# Design review: a three-helix minibinder on an XRE-family HTH regulator

## The starting design and how it sat

The target was an XRE-family helix-turn-helix (HTH) domain, a DNA-binding transcriptional regulator from Oceanospirillaceae. Every structure and every binding outcome described here was computed; none was measured at the bench.

Target sequence: MGMSISVSEKIRAIRDSEGMGRKAFADKLGISQRTLESIENKGTDPSSSILKAICKGYPAYTFWLTLDTVNPEIGQISPELKETASEYGKTGTDTE

Starting design: SAESLLDALEEIVEDFFEKERADTLDDDEIKDVKALLRLIRKLKEAGKDKELRKKLEKKVIELLAKVIAKIKKKKKKKKKKKD

The two are predicted to dock like this:
């Protein structure tokens, strides 16, 4: 068992990282708010249609959501990497 | 599920290819995208063979990253057209 979180947890993390409530997130992506609630609260396995919608609306998370990897050089990130990038001025001495 | 994730990825790449191939992609990029789709399909079919799945996943990640990097370079050059 790796340290990876579930797909449902990844979806919530993406939504939280983008600062969006569930209704706004669902509306932007053209998905049902009830379906999103089921995924996030009950752990319901999202369909490929839902996953595709998320990746199309937030393409920077595509690698992380579908392949469990990141590549910041090409703009592929995770919520954790997004937080770390916003904190560069607090911690970096040799990096910025 | 793993199958749903790979189905989504395949569909994303297919939609990208359909949208872009006439206007944006050169012949080499078209070949790369077709190869990428073939790899994703093989990965979906690998099932219980963990060693094969790891190898195919690595190849998918590498080729997808290569394709994206090429496309980003093209779009960056377009944006600099007046500068």
């Amino acid at each position: 068992m790796g340290m990876s979180i579930s797909v449902s947890e990844k979806i919530r993390a993406i939504r939280d990282s983008e600062g969006m409530g569930r209704k706004a997130f669902a509306d932007k992506l053209g998905i049902s708010q009830r379906t999103l609630e089921s995924i996030e609260n009950k752990g319901t396995d999202p369909s490929s249609s839902i996953l595709k919608a998320i990746c199309k609306g937030y393409p920077a998370y595509t690698f992380w959501l579908t392949l469990d990897t990141v590549n910041p050089e090409i703009g592929q990130i995770s919520p954790e990497l997004k937080e770390t990038a916003s904190e560069y001025g607090k911690t970096g001495t040799d990096t910025e | 599920s793993a199958e749903s994730l790979l189905d989504a990825l395949e569909e994303i790449v297919e939609d990208f290819f359909e949208k872009e191939r006439a206007d944006t992609l050169d012949d080499d990029e078209i070949k790369d995208v077709k190869a990428l789709l073939r790899l994703i399909r093989k990965l979906k079919e690998a099932g219980k063979d963990k060693e094969l799945r790891k190898k195919l996943e690595k190849k998918v990640i590498e080729l997808l990253a290569k394709v994206i990097a090429k496309i980003k370079k093209k779009k960056k050059k377009k944006k600099k057209k007046k500068d």

The binder was an 83-residue minibinder that met the target with helices 1 and 3, while helix 2 made no steady contact. At its N-terminus, S1 hydrogen-bonded to the target's D45 through both backbone and side chain. Along helix 1, L5 sat against V7, L51 and T66, A8 against S48, L51 and K52, and L9 against T66 and L67. E11 and I12 lay on K52, with I12 also reaching C55, and D15 formed salt bridges with K52 and K56. On helix 3, V60 and I61 covered L67, L64 and A65 met F63, and I68 and K72 reached I74.

## The N-terminal end and the L67 patch

The first design combined S1->R, S4->G and I61->K. S1 held D45, S4 hovered near the 45–48 loop and L51, and I61 rested on L67 and T69. Annotation for the binder: this set was predicted to make it bind the target far worse, so the working design stayed as it was. The model no longer placed the binder with confidence, so no new contacts could be read. A likely factor is the lysine at 61, which set a charge against the greasy side chain of L67.

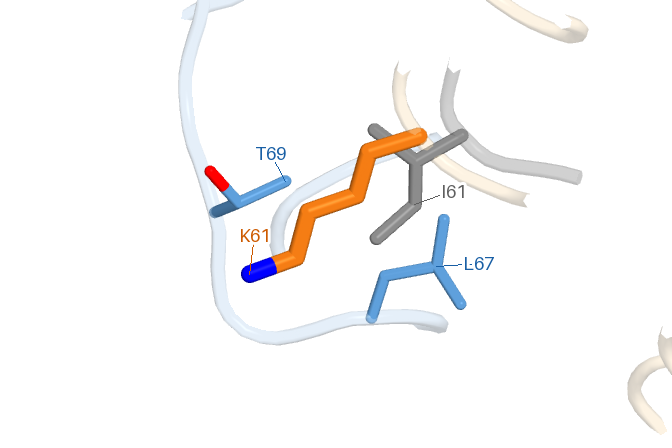
Close-up of I61->K, with the old side chain in gray, the new one in orange and the target's L67 and T69 in blue. Only one of the repeated predictions is pictured each time, with dashes for its possible hydrogen bonds; a bond that most other predictions lack is treated as absent in the text.

The next design carried S1->H, L9->T, E11->T and I61->K. Here L9 had covered T66 and L67, and E11 had lain on K52. The takeaway for this set: predicted binding deteriorated badly, and it was set aside. Again the binder had no trustworthy placement. Threonine at 9 is smaller and more polar than leucine, which probably weakened the cover over L67, though four substitutions shared the result.

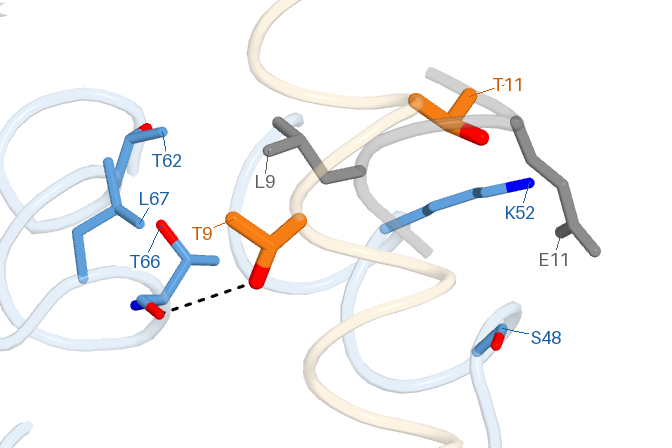
Close-up of L9->T and E11->T near the target's S48, K52, T62, T66 and L67.

A third design tried S1->N, L5->F and D7->N; D7 had only brushed S48. As a result, predicted affinity decreased by a large margin, and the working design was kept. F5 still met V7, L51 and T66, but N1 lost D45, L9 lost T66 and V60 lost L67. The bulkier ring at 5 may have disturbed its neighbors.

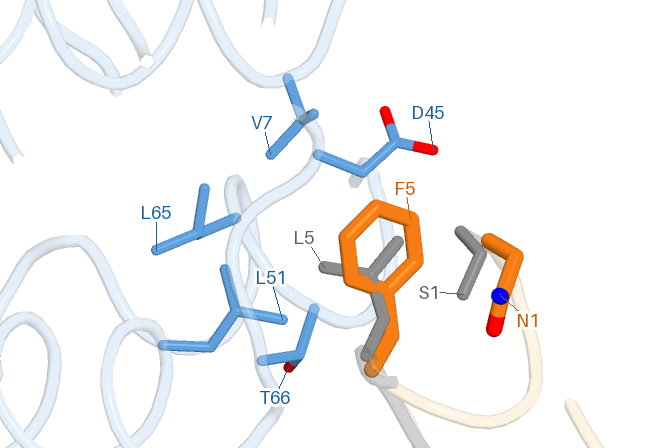
Close-up of L5->F and S1->N near the target's V7, D45, L51, L65 and T66.

## Helix 1, from V7 to the lysine pair

Next came L5->E, I61->M and K72->Y, at positions that touched V7, L51 and T66, then L67 and T69, then I74. The set was predicted to make the binder far worse, and none of it was carried forward. E5 and M61 kept their predecessors' contacts, and S4 gained a hydrogen bond to the backbone of P46, but Y72 lost I74. A plausible cause is the charge of E5 against the hydrophobic V7 and L51.

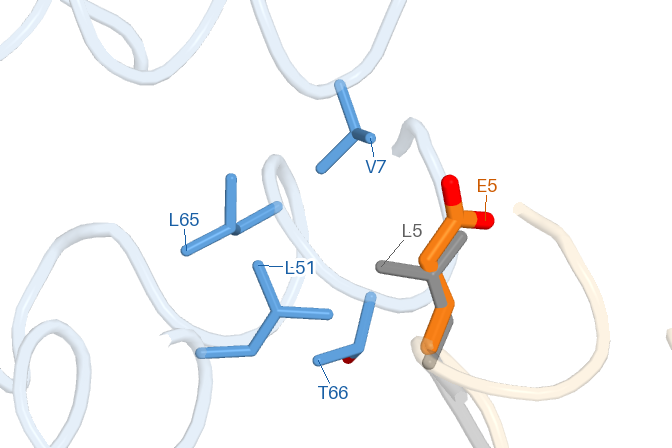
Close-up of L5->E near the target's V7, L51, L65 and T66.

The following design joined L5->F, I12->F and D15->W. I12 had touched K52 and C55, and D15 had paired with K52 and K56. The takeaway: predicted binding fell far below that of the working design, which remained in place. F12 moved to C55, P59 and T62, while W15 merely lay on K56. E11 picked up salt bridges to both lysines, yet contacts from S1, A8 and A65 dropped out. Losing the negative charge at 15 probably hurt, even with E11 partly filling in.

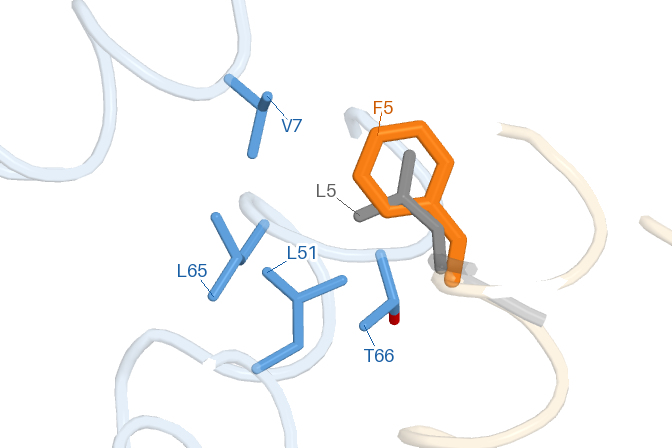
Close-up of L5->F near the target's V7, L51, L65 and T66.

S1->N, A8->Y and L9->I followed. A8 was the small residue nestled against S48, L51 and K52. As a result of this set, predicted affinity dropped greatly, and the design was not adopted. The binder shifted on the target: Y8 kept only K52, I9 met F63 and L67, and I12 and F16 found new partners while L5 and E11 lost old ones. Tyrosine's size at a spot that had held alanine is the simplest explanation.

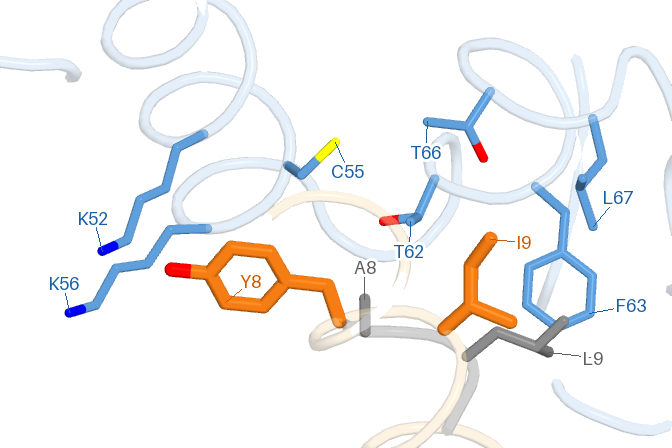
Close-up of A8->Y and L9->I, with the old binder laid onto the new pose, near the target's K52, C55, K56, T62, F63, T66 and L67.

## Helix 3 along L67, and the start of helix 1

The next design held A35->Q, E51->K, I61->V and K72->Q. A35 and E51 touched nothing on the target, I61 lay on L67 and T69, and K72 on I74. Annotation for the binder: the set was predicted to make it bind no differently, and the working design was left unchanged. V61 kept both contacts, as expected of another branched hydrophobic residue, and Q72 added a hydrogen bond to the backbone of I74.

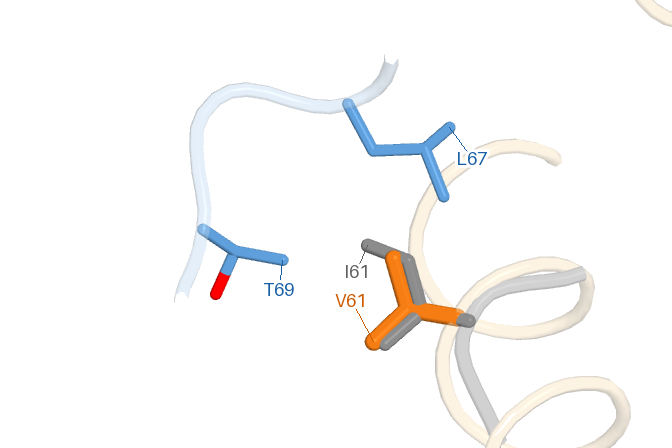
Close-up of I61->V near the target's L67 and T69.

L5->P, D7->T, K75->E and K81->A were then combined. L5 touched V7, L51 and T66, D7 only skimmed S48, and the two lysines were clear of the target. The takeaway: predicted binding improved, and all four substitutions were carried into the working design. P5 kept L51 and T66 but gave up V7, T7 settled on S48, and S1 kept only its backbone hydrogen bond to D45. The firmer contact at T7 may have helped, but the contacts alone don't explain the gain.

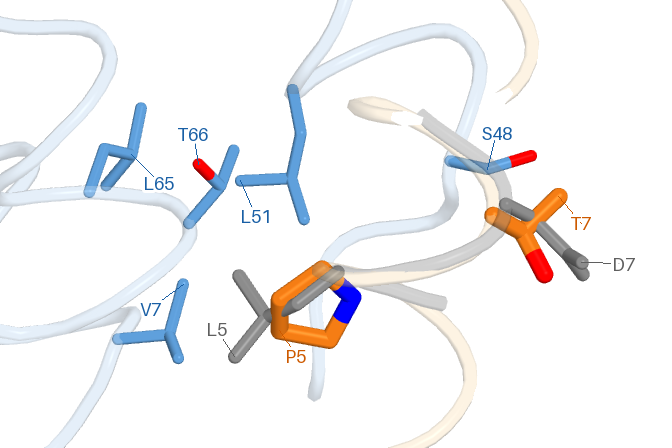
Close-up of L5->P and D7->T near the target's V7, S48, L51, L65 and T66.

## The F63, L67 and N71 surface

On that new base came S1->A, L9->Q, A65->I and K72->L, replacing residues that met D45, T66 with L67, F63, and I74. As a result, predicted affinity fell sharply, and the set was dropped. The model gave no dependable placement. The polar amide of Q9 was probably a poor match for L67.

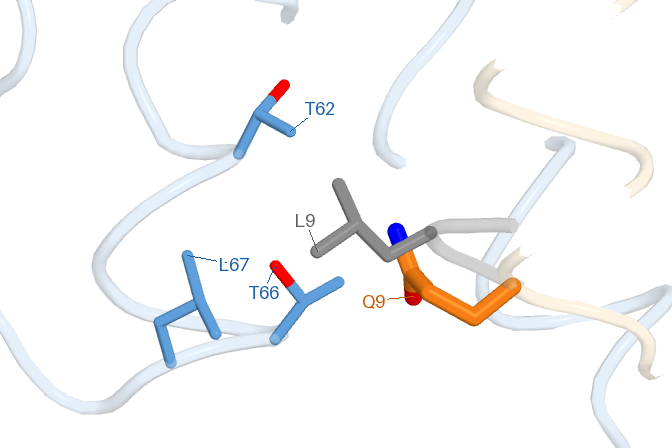
Close-up of L9->Q, laid onto the earlier design's pose, near the target's T62, T66 and L67.

Another design paired S1->Y and E11->R with A65->F and I68->V. E11 lay on K52, A65 on F63, and I68 on F63 and I74. The set was predicted to make the binder far worse, so the working design stood. Its position on the target could not be resolved. Arginine at 11 would have brought a positive charge toward K52, a likely source of repulsion.

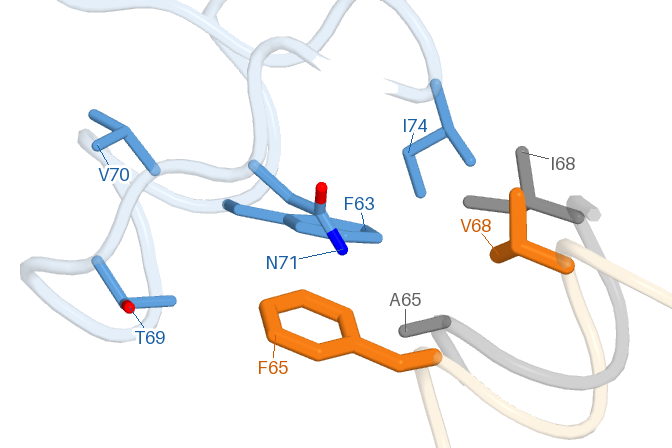
Close-up of A65->F and I68->V near the target's F63, T69, V70, N71 and I74.

S1->A, L9->E and I61->P came next, at the residues facing D45, T66 with L67, and L67 with T69. The takeaway was a steep predicted loss of binding, and nothing was kept. The binder adopted a different pose, with E9 hydrogen-bonded to N71 but close to the like-charged E73, and P61 against P59 and T62. Proline within helix 3 may well have disrupted the helix.

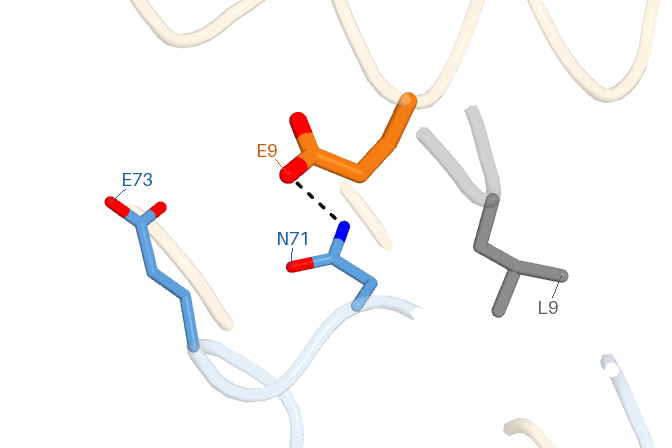
Close-up of L9->E, with the old binder laid onto the new pose, near the target's N71 and E73.

The next set was S1->A, P5->V, A69->L and K72->H. P5 covered L51 and T66, A69 grazed I74, and K72 rested on it. As a result, predicted affinity decreased, plainly but less drastically, and the working design kept its proline. V5 regained V7 and L69 settled on I74, while A1 lost its hydrogen bond and H72 lost I74. With contacts both won and lost, the cause remained unclear.

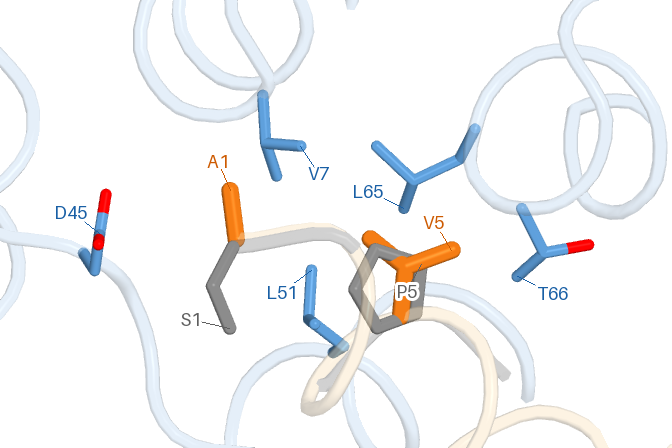
Close-up of P5->V and S1->A near the target's V7, D45, L51, L65 and T66.

L6->I, E11->L and A69->V were tried together. L6 hovered near T66 and L67, E11 lay on K52, and A69 sat at the edge of I74. Annotation for the binder: this set was predicted to make it bind no differently, and it was not carried forward. L11 still covered K52, presumably along the lysine's aliphatic stem, although A8 lost K52 and K72 lost I74.

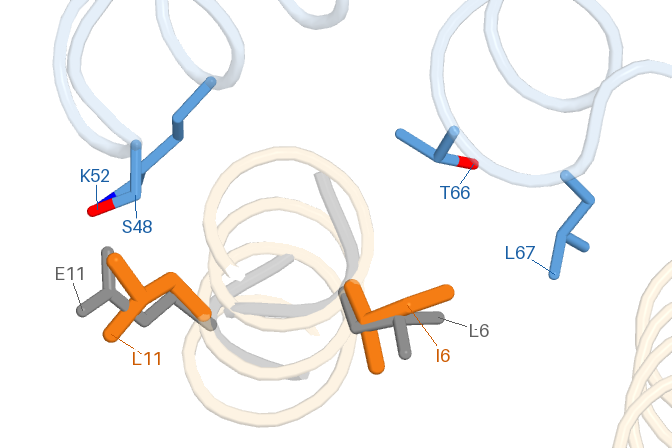
Close-up of E11->L and L6->I near the target's S48, K52, T66 and L67.

## The I74 edge and the lysine pair

S4->A, A69->R and K72->Q followed. S4 hovered over P46 to S48 and L51, A69 barely reached I74, and K72 rested on it. The takeaway: predicted binding improved, and all three substitutions entered the working design. A4 now sat firmly on S48, R69 lay on I74, and Q72 both touched I74 and hydrogen-bonded to its backbone. The longer side chain at 69 probably covered I74 better, but the three changes were not separated.

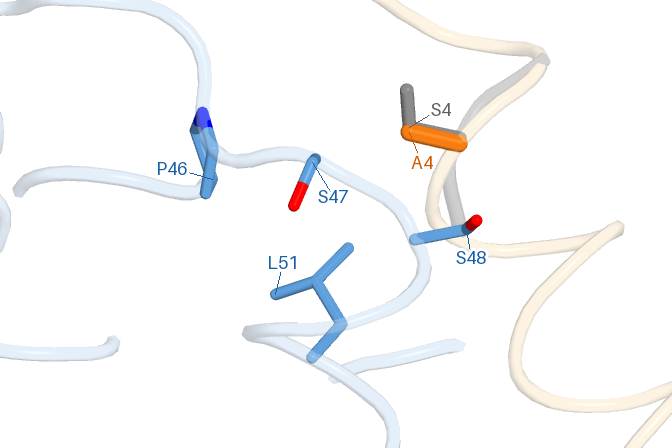
Close-up of S4->A near the target's P46, S47, S48 and L51.

E45->A, R69->K and K70->E were tested on this base; only R69 had been touching the target, at I74. As a result, predicted affinity held, and the working design was retained. K69 kept I74 and added a salt bridge to E73. Lysine is also long and positively charged, which fits the small effect.

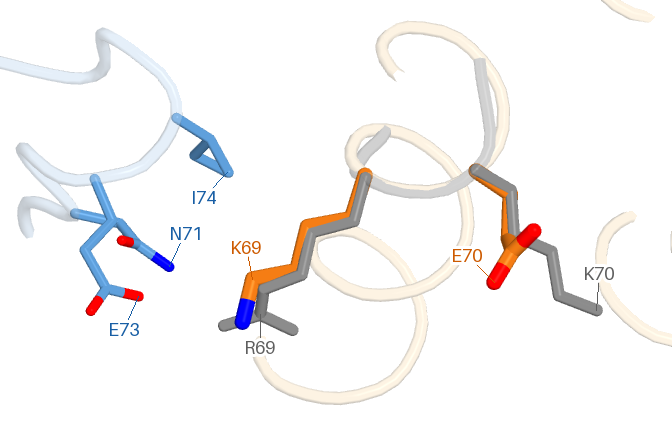
Close-up of R69->K and K70->E near the target's N71, E73 and I74.

Then came L6->A, E11->M, I12->R and D15->L. By now E11 formed a salt bridge with K52, D15 paired with K52 and K56, and I12 covered K52 and C55. The set was predicted to make the binder far worse and was discarded. No reliable pose emerged. It removed two negative charges facing the lysines and added a positive one, so electrostatics probably turned unfavorable.

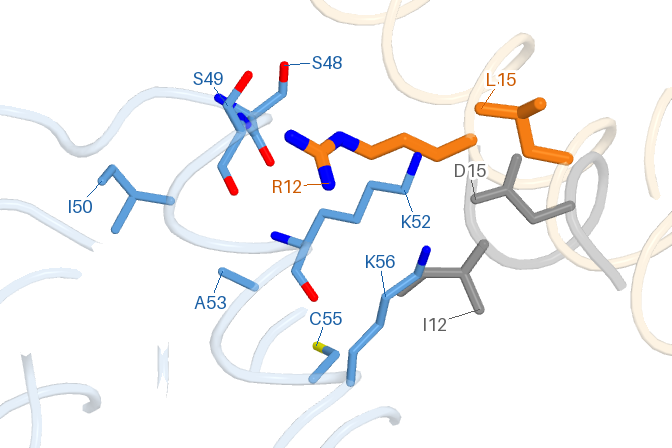
Close-up of I12->R and D15->L, laid onto the earlier design's pose, near the target's S48, S49, I50, K52, A53, C55 and K56.

## F63, the lysines and the middle of helix 1

L43->R, E57->K and A65->S formed the next design. Only A65 had a steady partner, F63. The takeaway: predicted binding held steady, and the working design did not change. K57 gained L67, including a hydrogen bond to its backbone, while S65 traded F63 for a hydrogen bond to N71. These gains may have offset the loss at F63.

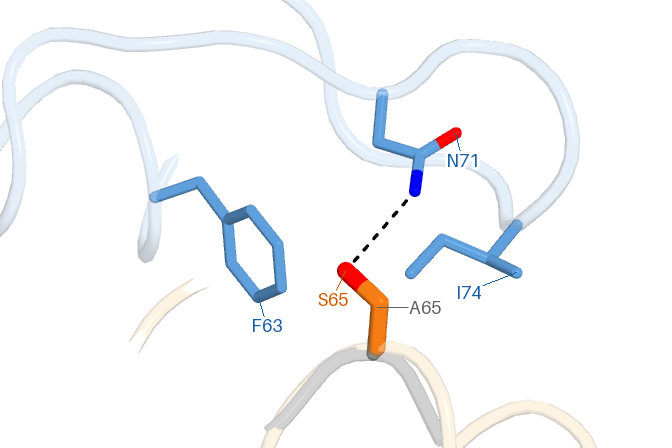
Close-up of A65->S near the target's F63, N71 and I74.

E11->F, D15->Y and Q72->R came together, altering both acids that faced the lysines and the glutamine on I74. As a result, predicted affinity decreased, and the set was rejected. R72 kept both of Q72's interactions, F11 lay on K52 and Y15 on K56, but the salt bridges were gone. Aromatic contact with the lysines probably did not replace the lost charge pairing.

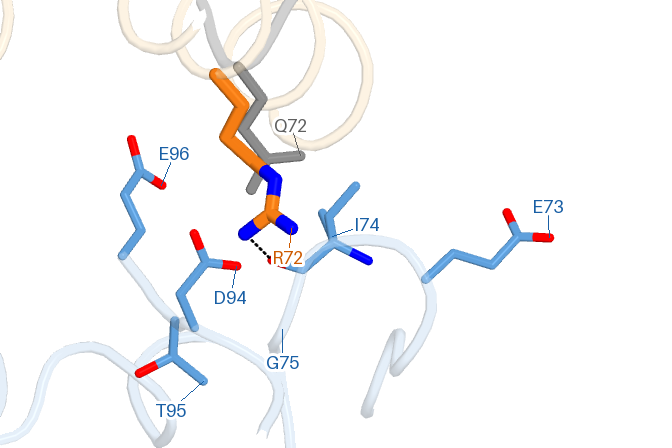
Close-up of Q72->R near the target's E73, I74, G75, D94, T95 and E96.

One more design carried A4->P, L9->E and I12->M, at residues touching S48, then T66 and L67, then K52 and C55. It was predicted to bind far worse and was not adopted. The model lost a confident placement. A charged glutamate facing L67 was the most likely problem, though the other two changes could have contributed.

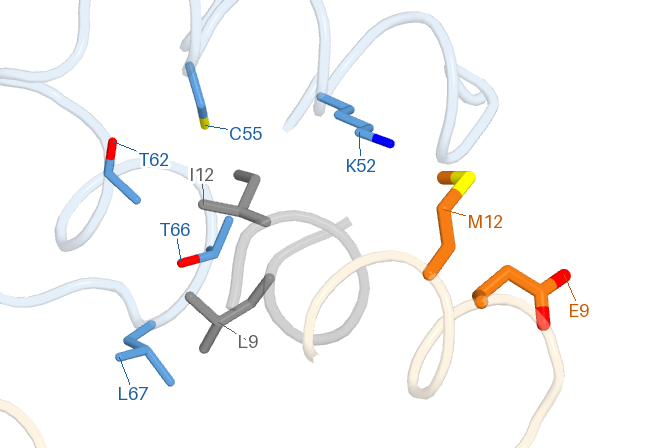
Close-up of L9->E and I12->M, laid onto the earlier design's pose, near the target's K52, C55, T62, T66 and L67.

The best design overall was therefore the one that had added A4, R69 and Q72 to P5, T7, E75 and A81. It was predicted to bind far better than the starting design, with a confidently modeled interface.

Final design: SAEAPLTALEEIVEDFFEKERADTLDDDEIKDVKALLRLIRKLKEAGKDKELRKKLEKKVIELLAKVIRKIQKKEKKKKKAKD

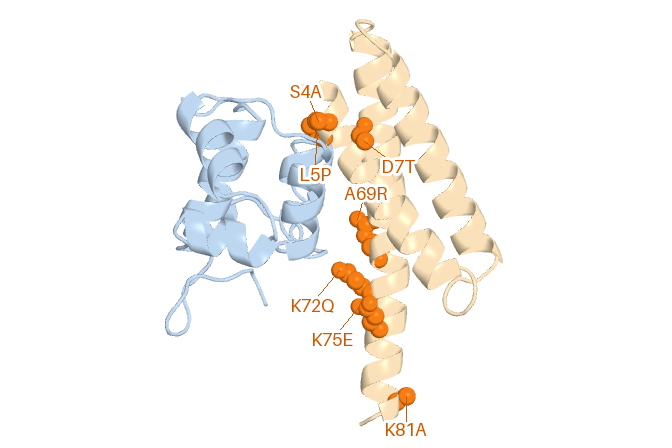
The whole final complex, with the target in pale blue, the binder in pale orange and the side chains that differ from the start shown as orange spheres.

## What this target wants from a binder

The predictions favor a hydrophobic strip on the binder facing the target's L51, T66, L67 and F63. Position 9 looks best left as leucine: threonine, isoleucine, glutamine and glutamate all appeared in designs predicted to be far worse, though never alone. At 61, valine was tolerated, while sets with lysine, methionine or proline fell sharply. Position 12 is best kept as isoleucine, and 8 as alanine, where tyrosine came with a shifted pose.

Facing K52 and K56, the predictions favor acids. Every set that replaced D15 lost ground, always alongside changes at other contact positions. E11 is less strict, since leucine passed in one neutral set, but arginine there is best avoided.

Near the N-terminus, proline at 5, threonine at 7 and alanine at 4 came with the gains. S1 seems less critical, since the final interface has no steady contact there. At the I74 edge, a long, positively charged residue at 69 and glutamine at 72 are favored. Small residues suit 65, where serine was tolerated. Most of these lessons come from grouped substitutions, so testing them one at a time would be the natural next step.